# Designing a nanobody against a DUF1905 protein

The target is a DUF1905 domain-containing protein from Actinomycetota: MEHEFEFDAQLRLWDARKSDSWTFADLPTSVADEIADLAEGVARGFGSVRVEVTIGTSTWRTSIFPGATTYVLPVKAAVRRAQGVEAGDVARVRLGLVDV

The starting binder is a nanobody: EVQLVESGGGLVQPGGSLRLSCAASGFTIGDYWISWVRQAPGKGLEWIGRIITGGTISYNPSLKSLVTISRDNSKNTLYLQMNSLRAEDTATYYCARMDQLVFDSSSGRFKPVGYWGQGTTVTVSS

Computed backbone of the complex, before any changes:
């Protein structure tokens, strides 16, 4: 995929008070800047971008969403269980743009 | 405290132009992603576009030909230039710093939350 990115990101709880629900990975700002340039014409909703994500052996399609300073990738519990990772861990993320 | 204040709304004729301002206080506007959003009477929120910290601007494709976003960091202010306005552009226009996502169980989707201005109303009427 011509528009593919690979980076490390720490998984963080969506809400510290909800300890086992969603986790989020914040994209590095340099990656987010590149994605914002590439995705200008295909952004959806409130500026979300469709992506295909791989962590370990899990590959799925989802959206990244604009956050305060970068894009935010939601990572659901099923992916975390499959890869043996928890909130606070660093995951190696491979991310490709869909429809770009 | 974090505040966003929109201004520049008013009555404009179809085909006219208008520039809206979003004055930020309590934070440096260039350090955050800031969006313009609008809400027509009786309708849901519609995203217009966003500027990121590096200055890249993303637009809603359906509105891209009508709007231009710009930022003046020395005035801590974001702008929305609107041209060729139509009656369907009648709405309250907001700027927003969307800091978090909240899962909305009723829609099954994530929704942005954060700091919003009170809005400025644009009425396009012949």
């Amino acid at each position: 995929m011509e528009h593919e990115f690979e980076f490390d990101a720490q998984l963080r709880l969506w809400d510290a008070r909800k300890s086992d629900s969603w986790t989020f990975a914040d994209l590095p700002t340099s990656v987010a800047d590149e994605i914002a340039d590439l995705a200008e014409g295909v952004a959806r909703g409130f500026g979300s971008v469709r992506v295909e994500v791989t962590i370990g052996t899990s590959t799925w399609r989802t959206s990244i969403f604009p956050g305060a300073t970068t894009y935010v990738l939601p990572v659901k519990a099923a992916v975390r269980r499959a890869q043996g990772v928890e909130a606070g861990d660093v995951a190696r993320v491979r991310l490709g743009l869909v429809d770009v | 405290e974090v505040q966003l204040v929109e201004s520049g709304g008013g009555l404009v004729q179809p085909g006219g132009s208008l520039r809206l301002s979003c004055a930020a206080s309590g934070f440096t506007i260039g350090d955050y992603w800031i969006s313009w959003v609008r809400q027509a009477p009786g309708k849901g929120l519609e995203w217009i576009g966003r500027i990121i910290t590096g200055g890249t601007i993303s637009y809603n494709p359906s509105l891209k030909s009508l709007v231009t976003i710009s930022r003046d960091n020395s005035k801590n202010t974001l702008y929305l230039q609107m041209n060729s306005l139509r009656a369907e552009d009648t709405a309250t226009y907001y700027c927003a710093r969307m800091d978090q996502l909240v899962f909305d169980s009723s829609s099954g989707r994530f929704k942005p939350v954060g700091y919003w201005g009170q809005g400025t109303t644009v009425t396009v009427s012949s």

The target site includes a helix around Ala36, strands bearing Trp22, Phe24 and Phe65, and loops carrying Trp14, Phe46 and Ala68. All structures and outcomes here are computed, and none has been confirmed by experiment.

Each mutant alters the binder, and is made from and compared with the best design so far. Numbering is sequential along each chain, without an antibody scheme.

## Serine 58 to asparagine and glutamine 100 to aspartate

Q: Is this pair of mutations harmful or helpful?

A: Helpful, the prediction suggests. In CDR2, Ser58 only grazes the target, whereas Asn58 hydrogen-bonds to the backbone of target Ala36. In CDR3, Gln100 has no steady partner, whereas the negative Asp100 forms a salt bridge with target Arg12. Either could explain the gain, and both are carried forward.

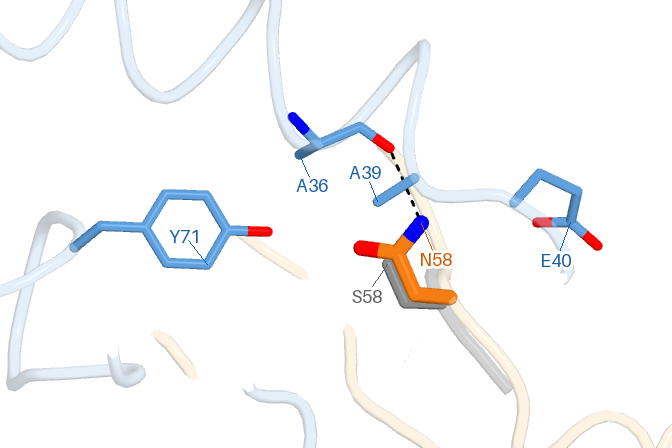
Serine 58 to asparagine, with the old side chain gray, the new one orange, and target Ala36, Ala39, Glu40 and Tyr71 blue. Throughout, dashed lines are the polar contacts of just the one model drawn; the description keeps to bonds found in a majority of the models.

## Aspartate 99 to threonine

Q: What is the predicted effect on binding?

A: Decline. Asp99 in CDR3 rests against target Ala68, which threonine hardly reaches, and binder Met98 loses contact with target Phe46. The branched side chain may shift this stretch of the loop. Asp99 stays.

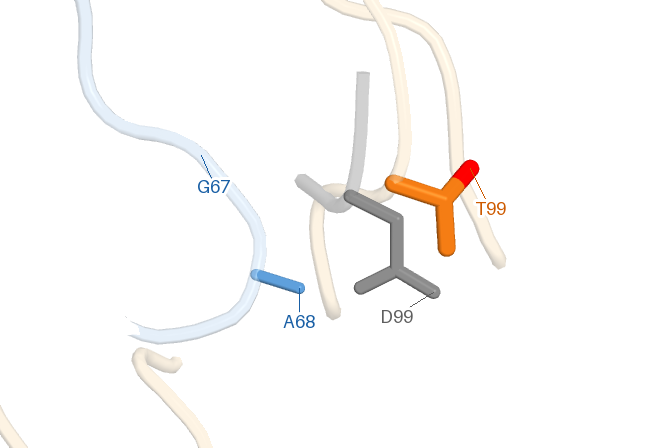
Aspartate 99 to threonine, beside target Gly67 and Ala68.

## Tryptophan 33 to serine

Q: Does this mutation impair binding?

A: Yes, predicted binding is severely impaired. Trp33 in CDR1 lies against target Ala32, Pro66 and Ala68 through Tyr71, with hydrogen bonds to the backbone of target Ala68 and Thr69. The mutant cannot be placed reliably on the target, probably because serine fills so little of that space.

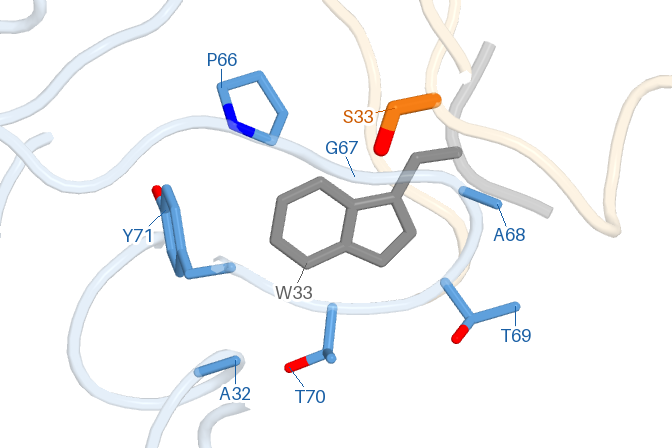
Tryptophan 33 to serine, near target Ala32 and Pro66 through Tyr71.

## Tryptophan 33 to glutamine

Q: Plainly, does glutamine here help or harm binding?

A: It harms predicted binding greatly, and again no dependable complex emerges. Glutamine is longer than serine and can form hydrogen bonds, but it apparently cannot replace the broad, flat indole ring. Trp33 stays.

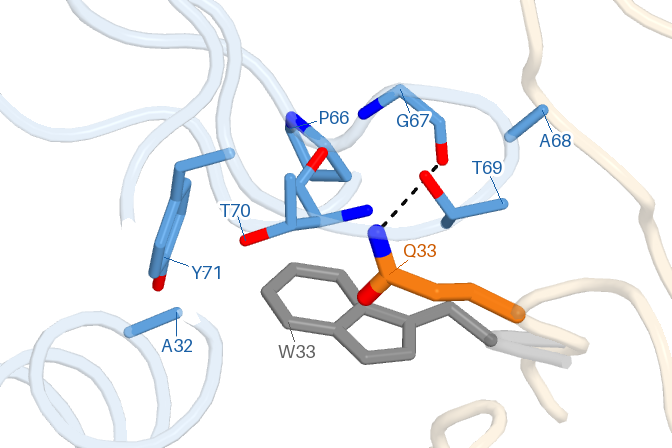
Tryptophan 33 to glutamine, near target Ala32 and Pro66 through Tyr71.

## Leucine 101 to proline and phenylalanine 110 to proline

Q: Are these two prolines harmful or helpful?

A: Very harmful, by prediction. Together, Leu101 and Phe110 in CDR3 cover target Trp22, Phe24, Phe65, Val72 and Pro74. Of that patch, the prolines reach only Phe65 and Val72, and binder Met98 and Asp99 also lose contacts. Reduced nonpolar coverage and a constrained backbone may both contribute. Neither proline is kept.

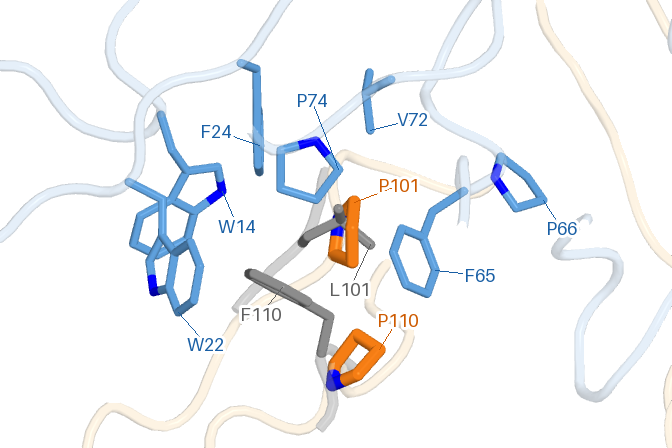
Leucine 101 and phenylalanine 110 each to proline, with target residues including Trp22, Phe24 and Phe65.

## Valine 102 to leucine

Q: What verdict describes the expected change in binding?

A: None. Both side chains at this CDR3 position lean on target Trp14. The longer leucine also reaches target Arg17, without evident benefit, so Val102 stays.

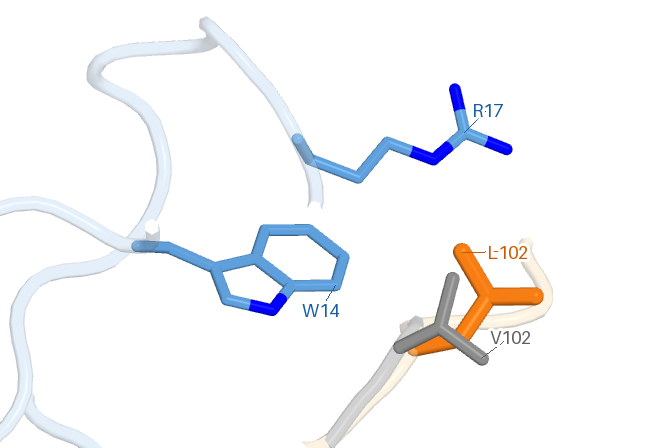
Valine 102 to leucine, beside target Trp14 and Arg17.

## Threonine 56 to tyrosine

Q: Does tyrosine here impair binding?

A: Yes, modelled binding weakens. Thr56 in CDR2 sits against target Ala36 and Asp37 and hydrogen-bonds to the latter. Tyrosine keeps all of this and adds a hydrogen bond to target Glu40, so the contacts do not explain the decline. Thr56 stays.

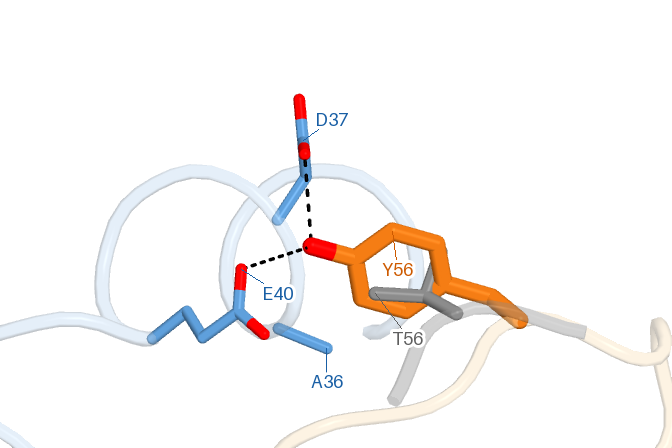
Threonine 56 to tyrosine, with target Ala36, Asp37 and Glu40.

## Phenylalanine 110 to isoleucine

Q: Put simply, does this help or harm?

A: It harms predicted binding. Phe110 spans target Trp22, Phe24, Phe65 and Pro74, while isoleucine misses both target phenylalanines. Being hydrophobic seems insufficient here, as the aromatic patch probably needs the reach of a ring. Phe110 stays.

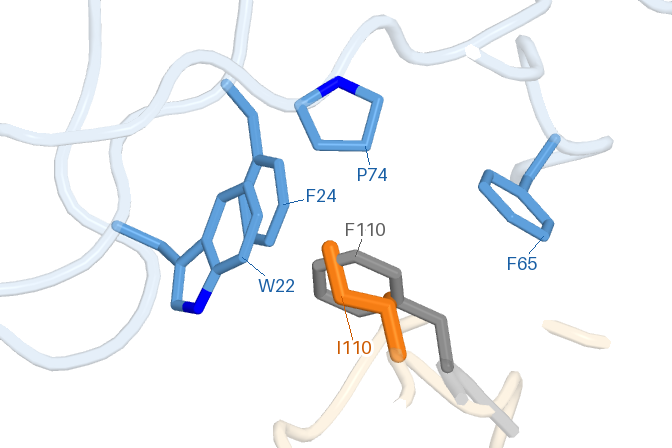
Phenylalanine 110 to isoleucine, with target Trp22, Phe24, Phe65 and Pro74.

## Tyrosine 32 to phenylalanine and phenylalanine 110 to valine

Q: Is this combination harmful or helpful?

A: Harmful, according to the prediction. In CDR1, Phe32 preserves the tyrosine's contacts with target Ala68 and Thr69, but Val110 retains only target Phe65. That points toward position 110, although neither mutation is tested alone. Both are dropped.

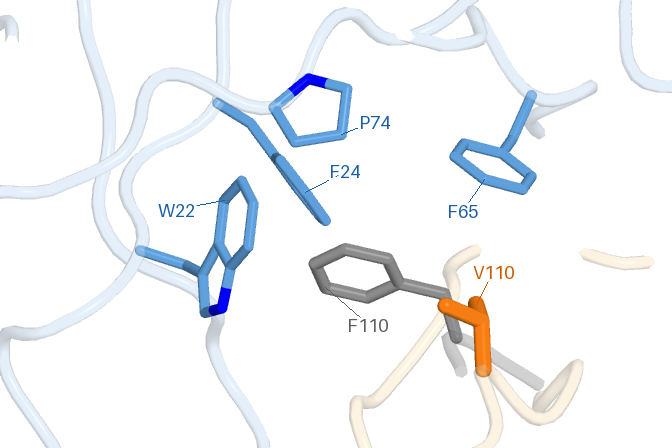
Phenylalanine 110 to valine, with target Trp22, Phe24, Phe65 and Pro74.

## Threonine 56 to tryptophan

Q: What is the computed consequence for binding?

A: Decline. Tryptophan only brushes target Asp37, giving up threonine's hydrogen bond to it. Binder Arg50 also loses its bond to the backbone of target Gly47, and binder Ile52 leaves target Ala36. With tyrosine also faring worse, large rings seem ill suited to this spot beside the helix.

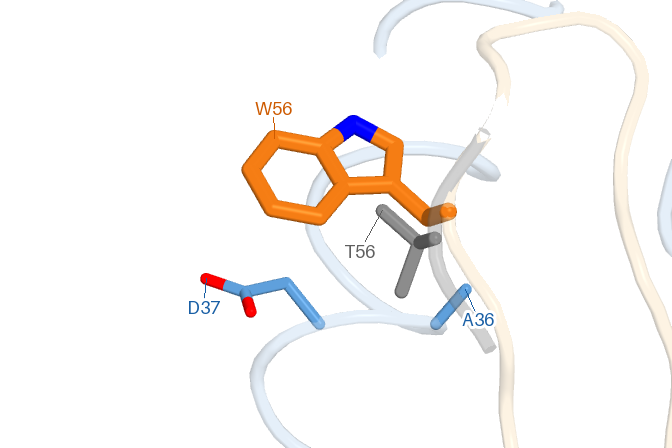
Threonine 56 to tryptophan, beside target Ala36 and Asp37.

## Methionine 98 to arginine

Q: Does arginine here impair binding?

A: Yes, predicted binding falls sharply. Met98 in CDR3 lies against target Phe46, as do binder Val37, Leu45, Trp47 and Pro112. The mutant yields no trustworthy arrangement of the two proteins, plausibly because a charge is costly to bury in this nonpolar cluster. Met98 stays.

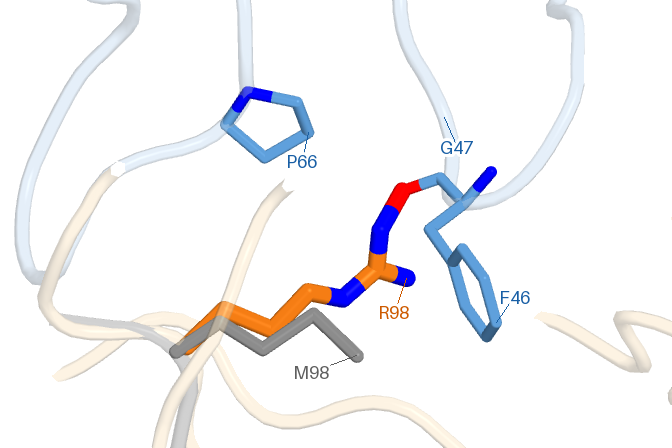
Methionine 98 to arginine, near target Phe46, Gly47 and Pro66.

## Leucine 101 to aspartate

Q: In plain terms, does this help or harm?

A: It is predicted to do great harm. Leu101 nestles against target Phe24, Phe65 and Val72, but with aspartate the binder's placement becomes uncertain. Those nonpolar side chains probably offer a carboxylate nothing in return for the water it must shed. The mutation is dropped.

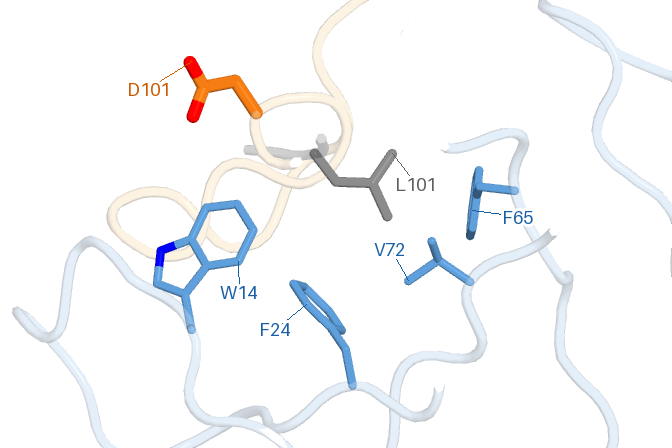
Leucine 101 to aspartate, laid onto the earlier design's pose, with target Trp14, Phe24, Phe65 and Val72.

## Aspartate 99 to isoleucine and aspartate 100 to tyrosine

Q: Is replacing both aspartates harmful or helpful?

A: Very harmful, as modelled. Ile99 only skims target Pro66 through Ala68, and Tyr100 trades the salt bridge with target Arg12 for contact with target Trp14. Binder Pro61, Met98 and Leu101 also lose contacts, suggesting a wider shift. Neither mutation can be blamed alone, and both aspartates stay.

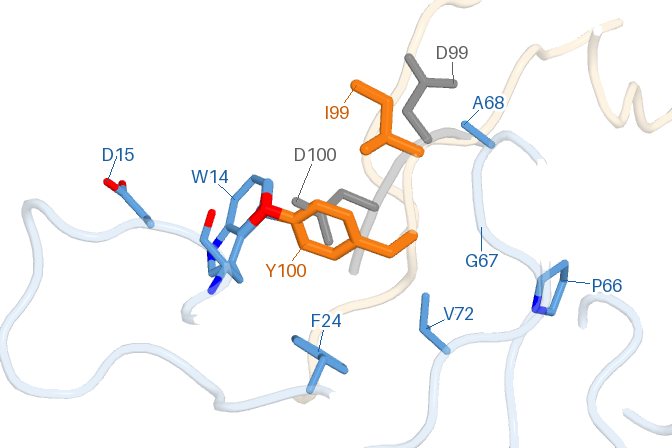
Aspartate 99 to isoleucine and aspartate 100 to tyrosine, with target residues including Trp14, Pro66 and Ala68.

## Asparagine 58 to serine

Q: What verdict sums up the predicted effect of this reversal?

A: Decline. Serine loses the hydrogen bond to the backbone of target Ala36, and binder Ile52 and Thr56 lose some packing along the helix. Because Asp100 is unchanged, this mutant isolates a contribution from Asn58, whose longer reach probably matters. Asn58 stays.

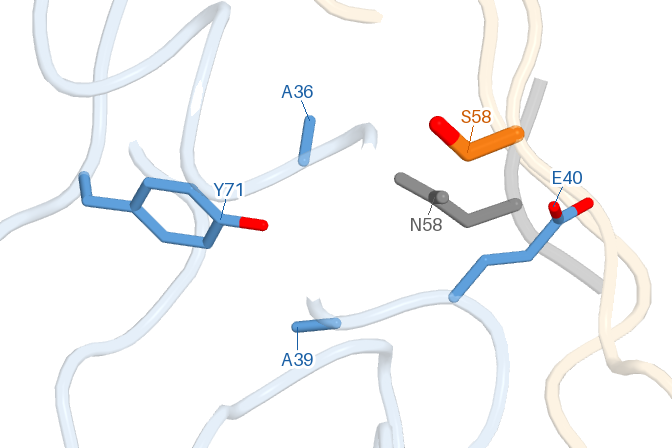
Asparagine 58 to serine, with target Ala36, Ala39, Glu40 and Tyr71.

## Glycine 54 to alanine

Q: Does alanine here impair binding?

A: No, it improves predicted binding. Gly54 in CDR2 has no lasting target contact, and alanine's methyl group just grazes target Asp33. Binder Lys64 gains packing against target Glu40, while binder Thr56 loses packing against target Asp37. These shifts hardly explain the gain, though alanine may steady the loop. Ala54 is carried forward.

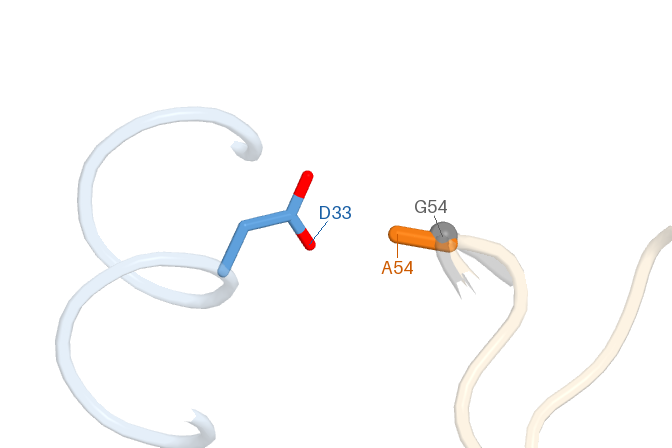
Glycine 54 to alanine, beside target Asp33.

## Leucine 101 to valine

Q: Plainly, does valine help or harm?

A: It helps, by prediction. Valine keeps leucine's contacts with target Phe24, Phe65 and Val72, although a backbone hydrogen bond to target Trp14 disappears. The compact side chain may fit more comfortably, but the contacts alone give no reason for the improvement. Val101 is carried forward.

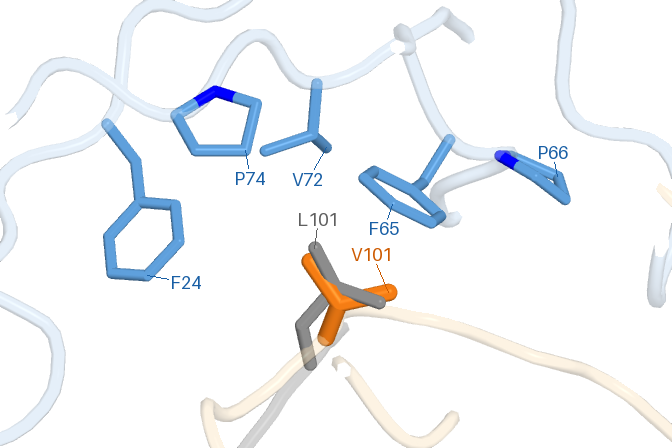
Leucine 101 to valine, with target residues including Phe24, Phe65 and Val72.

## Aspartate 99 to tyrosine

Q: Is this mutation harmful or helpful?

A: Very harmful, the prediction indicates. In the best design so far, Asp99 both touches target Ala68 and shares a backbone-to-backbone hydrogen bond with it. Tyrosine keeps the touch but loses the bond. Binder Trp47 also loses its bond to the backbone of target Phe46, and binder Val101 leaves target Val72. The ring may displace the loop, and Asp99 stays.

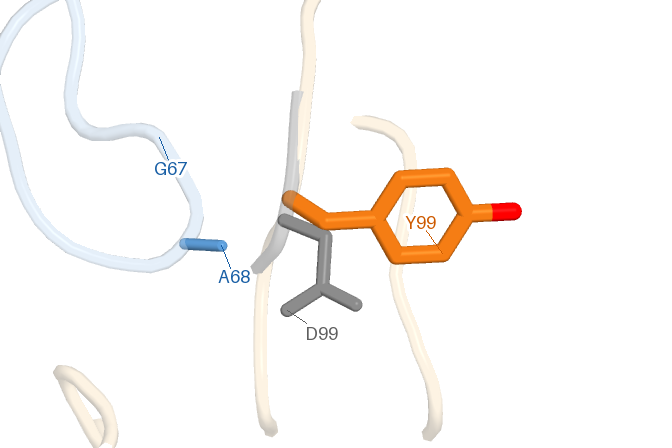
Aspartate 99 to tyrosine, beside target Gly67 and Ala68.

## Methionine 98 to phenylalanine

Q: What change in binding is expected?

A: None. Phenylalanine keeps methionine's contact with target Phe46 and adds a backbone hydrogen bond with target Ala68, for no clear gain. Unlike arginine, this nonpolar replacement seems tolerated. Met98 stays.

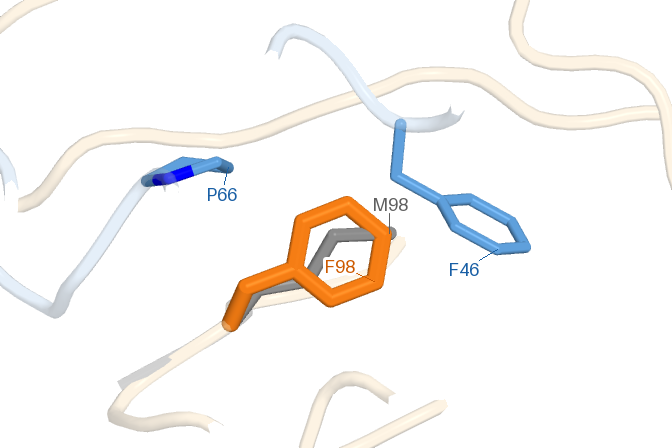
Methionine 98 to phenylalanine, near target Phe46 and Pro66.

## The mutations carried forward

The best design overall is: EVQLVESGGGLVQPGGSLRLSCAASGFTIGDYWISWVRQAPGKGLEWIGRIITAGTINYNPSLKSLVTISRDNSKNTLYLQMNSLRAEDTATYYCARMDDVVFDSSSGRFKPVGYWGQGTTVTVSS

It combines glycine 54 to alanine, serine 58 to asparagine, glutamine 100 to aspartate and leucine 101 to valine. It is predicted to bind far better than the start, with a confidently modelled interface.

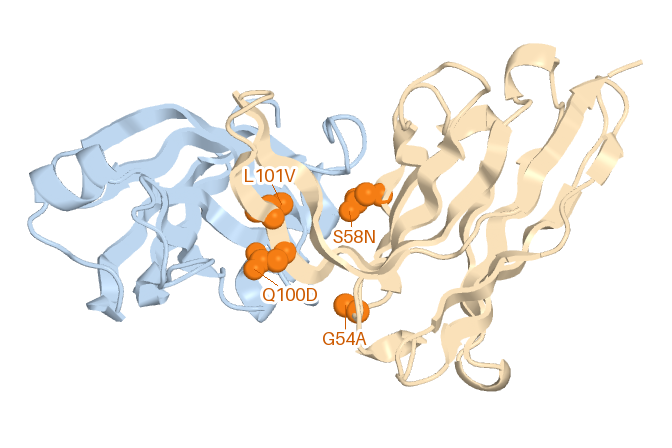
The whole final complex, with the target pale blue, the binder pale orange and the side chains that differ from the start as orange spheres.

## What this target wants from a binder

The predictions favor aromatic anchors: binder Trp33 against target Pro66 and Ala68 through Tyr71, and binder Phe110 across target Trp22, Phe24 and Phe65. They also favor a compact, nonpolar valine at binder position 101, and methionine or phenylalanine at 98 to join the framework around target Phe46.

Elsewhere on the binder, they favor modest side chains: Ala54, Thr56 and Asn58 along the target helix, and Asp99 beside target Ala68. Binder Asp100 pairs with target Arg12, although its own contribution is never isolated.

They argue against charges at 98 or 101, smaller residues at 33 or 110, large rings at 56, replacing Asp99, and paired prolines at 101 and 110. An extra contact does not by itself mean better predicted binding.